Side-chain changes in a minibinder against CutA

The target was the bacterial divalent-cation tolerance protein CutA. Its site comprised a helical patch (G21, M22, T25, L78), a loop running from H79 to L83, and strands bearing Y45, W47 and E56.

Target sequence: MNKNHHLAVYCTCPDENTAEGMAQTLVEEGLSACINIVPTVKSVYRWQGKTEAAAESLMIIKIAISNYEKIEQRIVELHPYELPEVIGVPIIAGLEPYLAWLTQPEKES

Starting binder, 80 residues: RSLLELVRERFPNSEILSIRPGVVTDRDGEEQRVFLVRVRLFNKKGKPVFDKPQVFVAFLEDGKLRLVQRPELYTIRELQ

Here is the predicted structure of the unmutated complex.
């Protein structure tokens, strides 16, 4: 039974350099212990009445759920878009020592 | 409220390098006036967030600054 609540937060960036700068900042500021960067994803979306496609980079940001509001606010401050994609997905199961590390990454067992 | 004041509110922990007028053109040829805001953003420890200054593209509408959504999808031209 999982007693800790964690999220995988998905956030797209226009390119890999943007994702790298944001990810470095979010980890260094203690908002996330670990961020994966998928360097290229193809985004397909509705824009001004049309279906558009573009290449983007994707951050998968692992957090304790208590950090969500702080990390959302920080993403908005740094992101080049007026409305960035920021979506939290619950982590319903995981390796317990890893999940504990996500909550307190500065502590070692 | 001046444009500089609006930019400083949007990017409070930054070095503002330039603010230049420009035009974005969408795929249908529709043009909109914008400002190209070149800034260096800093983290809480005073280090640059990005290795190069960033260009944010913004509309000024009714005294408010609004970022262009997905500016990389449009043609962007700095005005002379």

No binder was made or assayed, and all structures and binding effects are computed. Each trial was compared with the parent, the best design up to that point. Changes always refer to the binder.

Trial 1. R10N, L67K and Q69L replaced residues that hydrogen-bonded to the target backbone, R10 at V76 and E77, L67 at E82, and Q69 at E82 and L83. Predicted affinity decreased sharply, and no reliable pose emerged. Leucine cannot reproduce glutamine's side-chain hydrogen bonds, although the other changes may also have contributed.

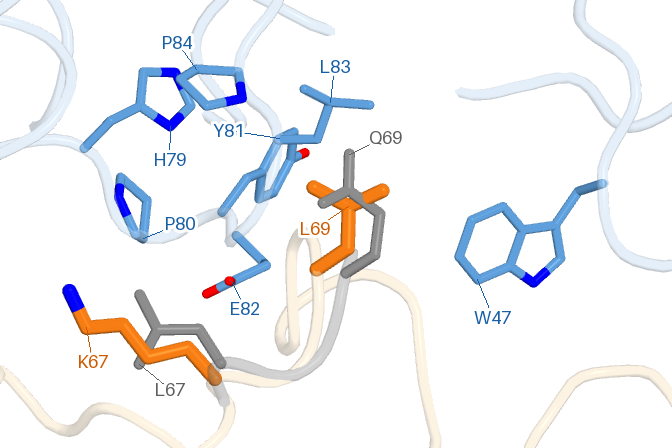
Q69L and L67K overlaid on the parent's pose near target Y81, E82 and L83, with old side chains gray, new ones orange and target residues blue. Throughout, dashed lines are the polar contacts of just the one model drawn; the text goes by what most predictions agree on, which may be fewer bonds.

Trial 2. L41I, R70E and E72N altered a residue grazing target L78, a salt-bridge partner of target E56, and a hydrogen-bond partner of target Y81, respectively. Modelled affinity stood far below the parent's, with no dependable pose. Reversing the charge beside target E56 probably turned attraction into repulsion.

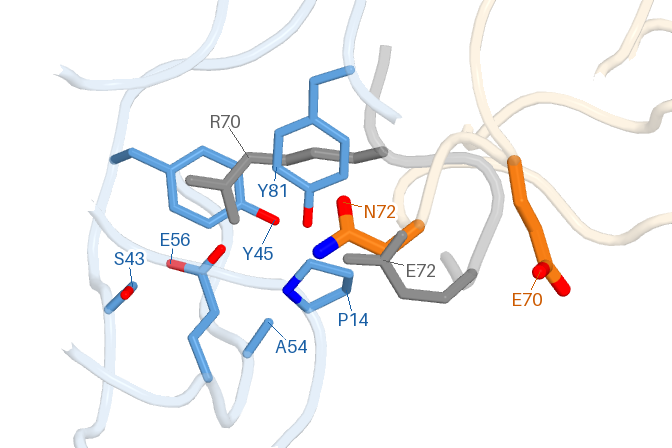
R70E and E72N overlaid on the parent's pose near target Y45, E56 and Y81.

Trial 3. K44D, K47E and E72Q were combined. K44 had contacted target E29, K47 had no stable partner, and E72 lay near the like-charged target E56. Predicted affinity increased, and this variant became the parent. Q72 kept the hydrogen bond to target Y81 and packed against P14. Relief of repulsion may have outweighed placing D44 and E47 near target glutamates.

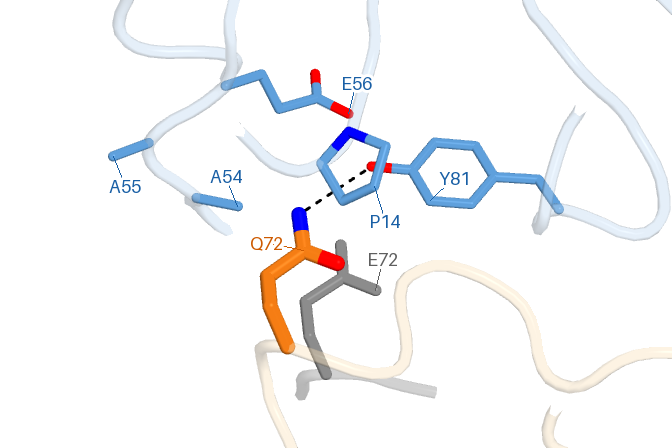
E72Q beside target P14, E56 and Y81.

Trial 4. D44Q, V49F and F50I acted along the target's helical face, where D44 met E29, V49 met G21, T25 and L78, and F50 met T18, G21 and M22. Together they produced a large predicted loss in binding, and the variant could not be placed reliably. The reshaped hydrophobic pair may have fitted the helix poorly.

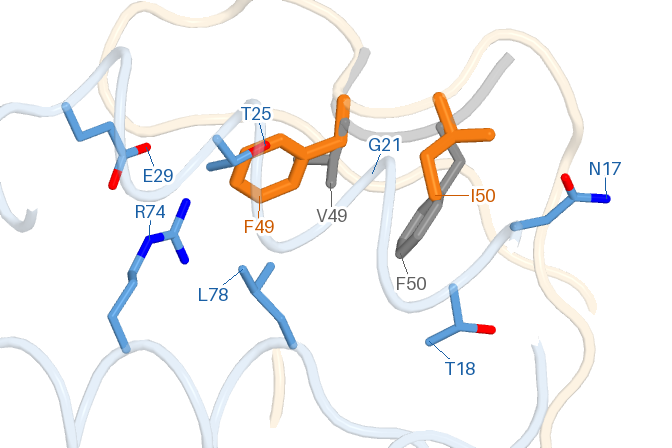
V49F and F50I overlaid on the parent's pose near target T18, G21, T25 and L78.

Trial 5. E47K reversed a charge near target E28, F50W enlarged the ring over target G21, and R70S shortened the partner of target E56. Computed affinity was severely compromised, and no credible pose remained. Crowding by tryptophan or loss of the salt bridge could have been responsible.

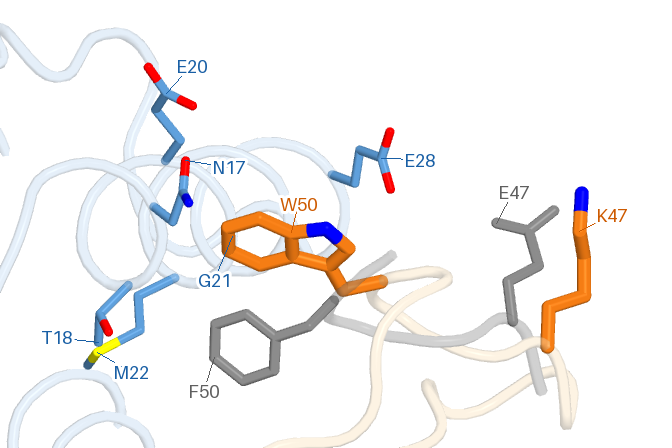
F50W and E47K overlaid on the parent's pose near target G21, M22 and E28.

Trial 6. F42L, F56R and A58V followed. F42 had bonded through its backbone to target R74, F56 had rested on target P80, and A58 lacked a steady contact. Predicted affinity increased, and all three were carried forward. L42 retained its backbone bond, while R56 still packed on target P80 and added hydrogen bonds to the L78 and H79 backbone. Arginine plausibly suited carbonyls exposed at the end of a helix.

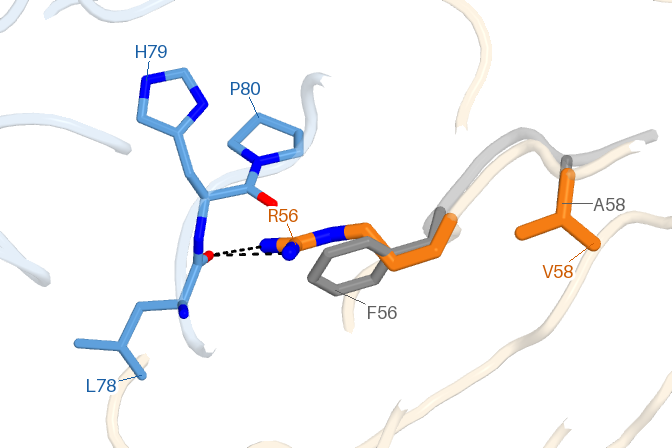
F56R and A58V with target L78, H79 and P80.

Trial 7. R27I, L41V and F50L replaced a hydrogen-bond donor to the target A53 backbone, a side chain on target L78, and the ring spanning target T18, G21 and M22. Expected affinity fell far below the parent's. I27 had no lasting contact, V41 only brushed L78, and L50 reached G21 alone, suggesting that the smaller side chains left the helical patch underfilled.

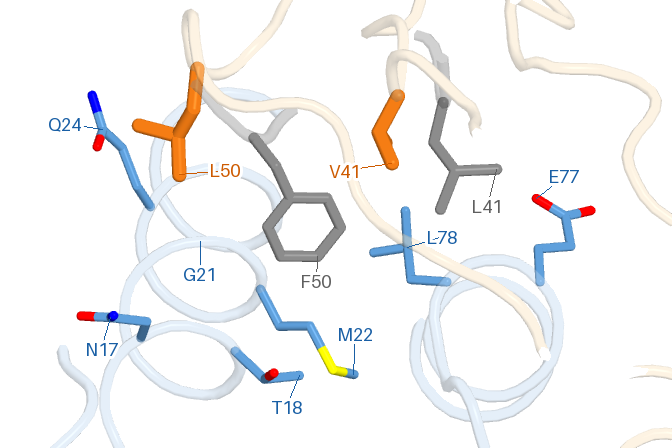
F50L and L41V facing target G21, M22 and L78.

Trial 8. N43G removed a marginal contact with the target helices, while Q69E and R70E replaced the partners of the target's E82–L83 backbone and E56. Modelled affinity decreased steeply, without a trustworthy pose. Glutamate cannot donate glutamine's hydrogen bonds, and this acidic surface probably repelled the added charges.

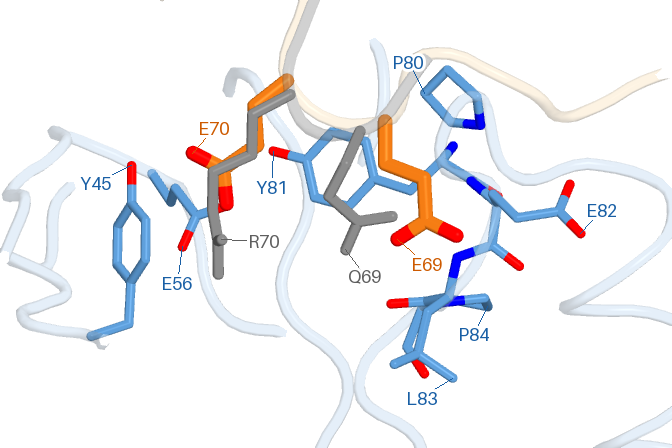
Q69E and R70E overlaid on the parent's pose near target E56, Y81 and E82.

Trial 9. D44F, R56M and Q72H changed residues contacting target E29, the L78–P80 stretch, and P14 and Y81, respectively. They produced a predicted loss in binding. F44 packed against target E28 and E29, but M56 and H72 kept only packing contacts. This apparently failed to compensate for their lost hydrogen bonds.

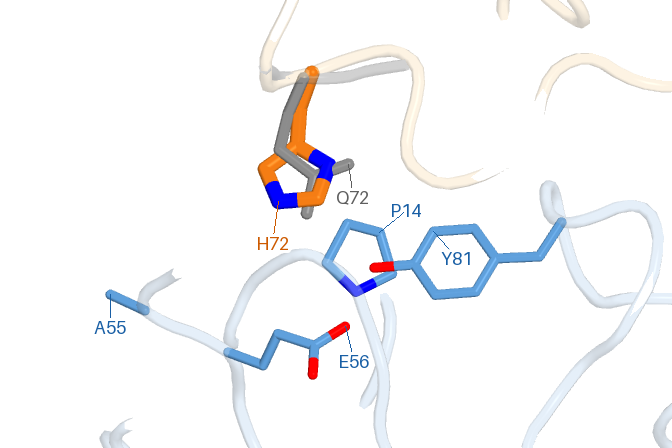
Q72H beside target P14 and Y81.

Trial 10. L65I, R66K and L67F lay in one strand. L65 had no persistent contact, R66 formed a salt bridge with target E82, and L67 packed along target P80 to E82. Computed affinity was greatly compromised. K66 lost E82, while F67 lost Y81 and the backbone bond to E82. Even these conservative changes seemed to disturb the strand's fit against the loop.

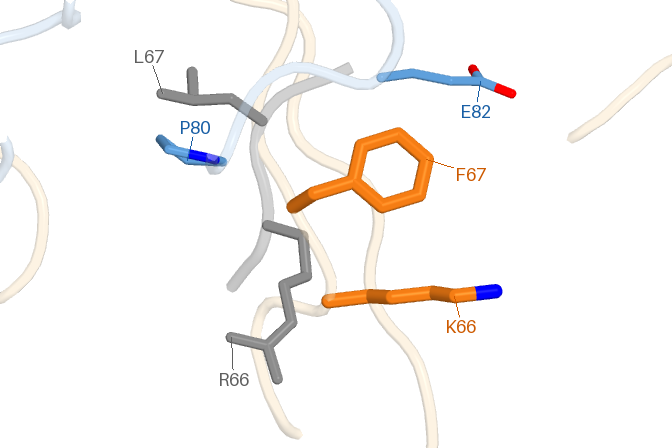
L67F and R66K near target P80 and E82, with the parent overlaid on the new pose.

Trial 11. L41F enlarged the side chain on target L78, R56D reversed the charge at the L78–H79 backbone, and Q69N shortened the amide beside target Y81 to L83. Predicted affinity decreased. F41 still packed on L78, and N69 kept its hydrogen bonds but lost Y81. D56 no longer bonded to the backbone, probably because aspartate offers carbonyls no donor.

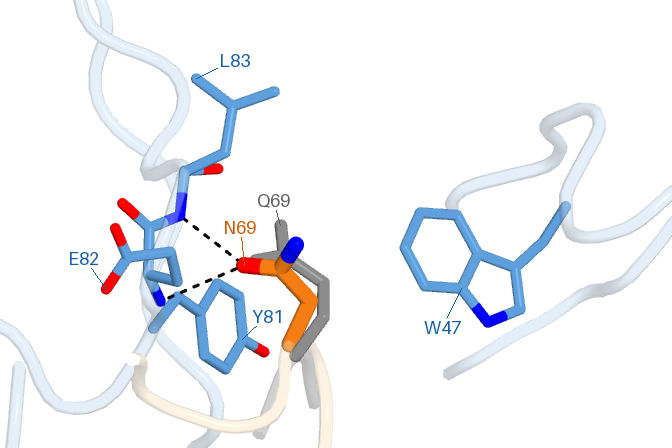
Q69N among target W47, Y81, E82 and L83.

Trial 12. L41F, at the contact with target L78, was now combined with I19V and F59Y, at positions without steady target contacts. Modelled affinity stood above the parent's, and the variant replaced it. F41 and now F50 both packed on L78, although D44 lost target E29. Fuller hydrophobic coverage may explain the gain, but effects of V19 and Y59 on the fold could not be excluded.

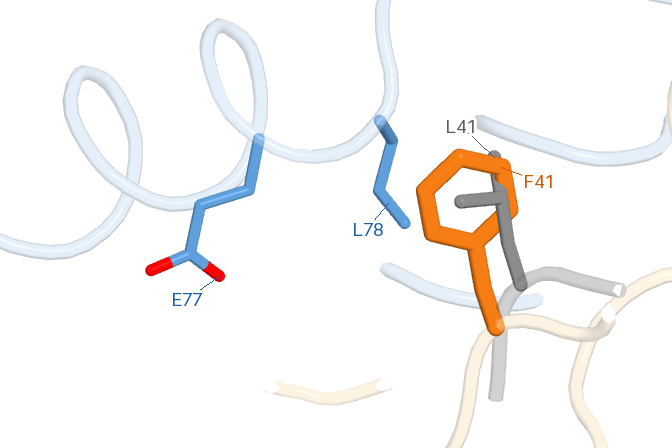
L41F beside target E77 and L78.

Trial 13. N13K, R70A and L73N changed a residue with no regular partner, the arginine on target Y45, E56 and Y81, and a leucine on target A54. Expected affinity decreased. A70 retained only Y81, N73 hydrogen-bonded to Y45, and K13 approached the like-charged target R74. The lost salt bridge and new repulsion were both plausible costs.

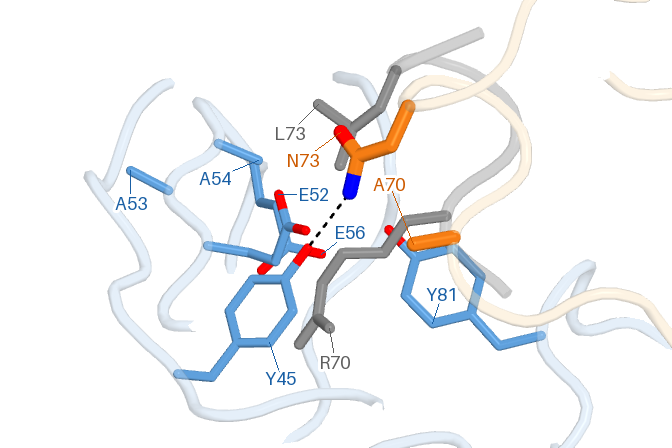
R70A and L73N near target Y45, A54, E56 and Y81.

Trial 14. R56H, R66Q and R70Q replaced the arginines contacting the target's L78 backbone, E82 and E56, respectively. They produced a large predicted loss in binding. H56 lost the backbone bond, Q66 scarcely reached E82, and Q70 engaged target Y45 and W47 without a salt bridge. Polarity alone apparently could not replace arginine's reach and charge.

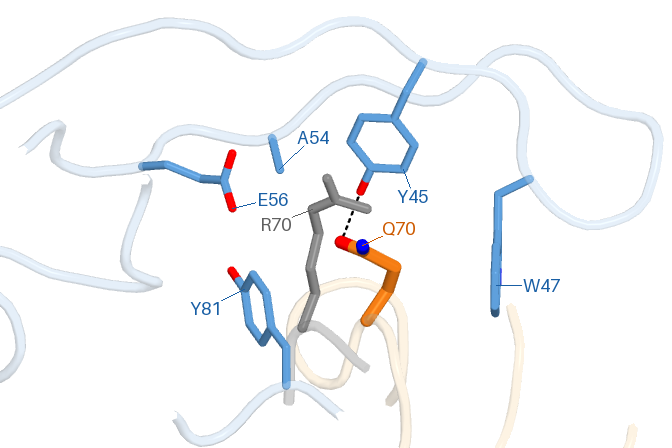
R70Q near target Y45, W47 and E56.

Trial 15. R10K and R66H altered partners of target E82, and P71S replaced a proline resting on target Y81. Computed affinity was heavily compromised. K10 and H66 still engaged E82, but the pose shifted. S71 contacted target Y45, W47 and E52, while Q69 lost Y81 and its bond to the E82 backbone. Proline's rigidity may have held this binder loop in register.

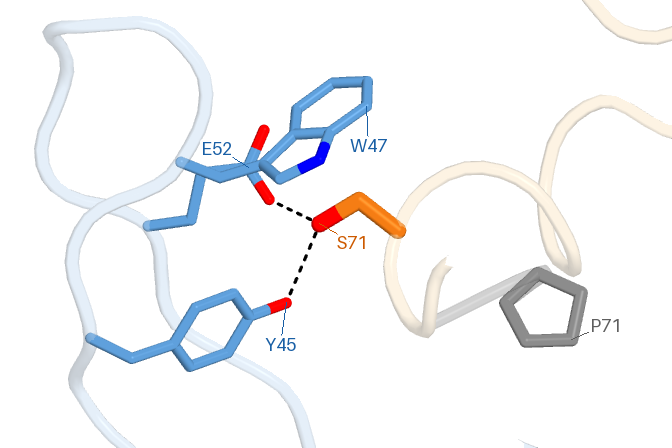
P71S near target Y45, W47 and E52, with the parent overlaid on the new pose.

Trial 16. F41R, L67W and Q72Y replaced the residues on target L78, on P80 to E82, and on P14 and Y81, respectively. Predicted affinity decreased markedly, and no convincing pose was found. A charge against hydrophobic L78 and bulky rings around Y81 were likely liabilities.

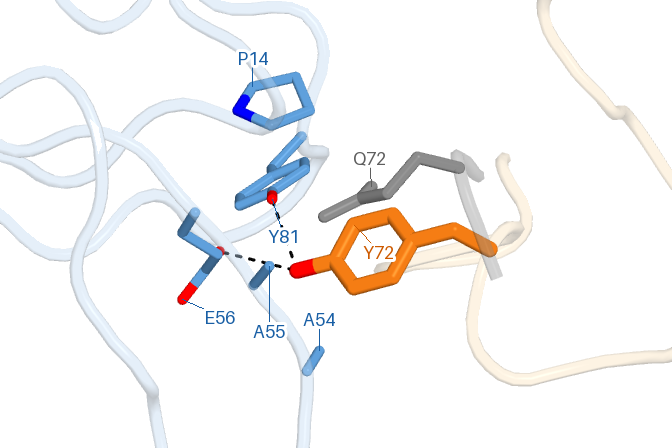
Q72Y beside target P14, E56 and Y81.

The best design was that of trial 12, which carried the changes from trials 3, 6 and 12. It had a confidently modelled interface and was predicted to bind far better than the starting binder.

Final sequence: RSLLELVRERFPNSEILSVRPGVVTDRDGEEQRVFLVRVRFLNDKGEPVFDKPQVRVVYLEDGKLRLVQRPQLYTIRELQ

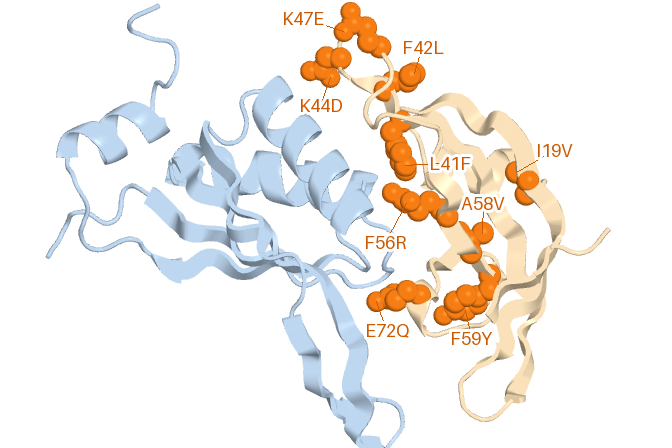
The final complex, with the target pale blue, the binder pale orange and side chains differing from the start as orange spheres.

Because changes always came in groups, preferences at single positions remained inferences. On the target's helical patch, the predictions favored phenylalanines at binder positions 41 and 50, covering G21, M22 and L78. Along the target's L78–L83 stretch, they favored hydrogen-bond donors at R56 and Q69, close packing by L67 and P71, and a neutral amide, Q72, beside Y81. The target's acidic residues were best met by arginines, R70 at E56 and R10 and R66 at E82. The predictions argued against acidic residues at binder positions 56, 69 and 70, larger rings at 50, 67 and 72, smaller side chains on the helical patch, and removal of the proline at 71.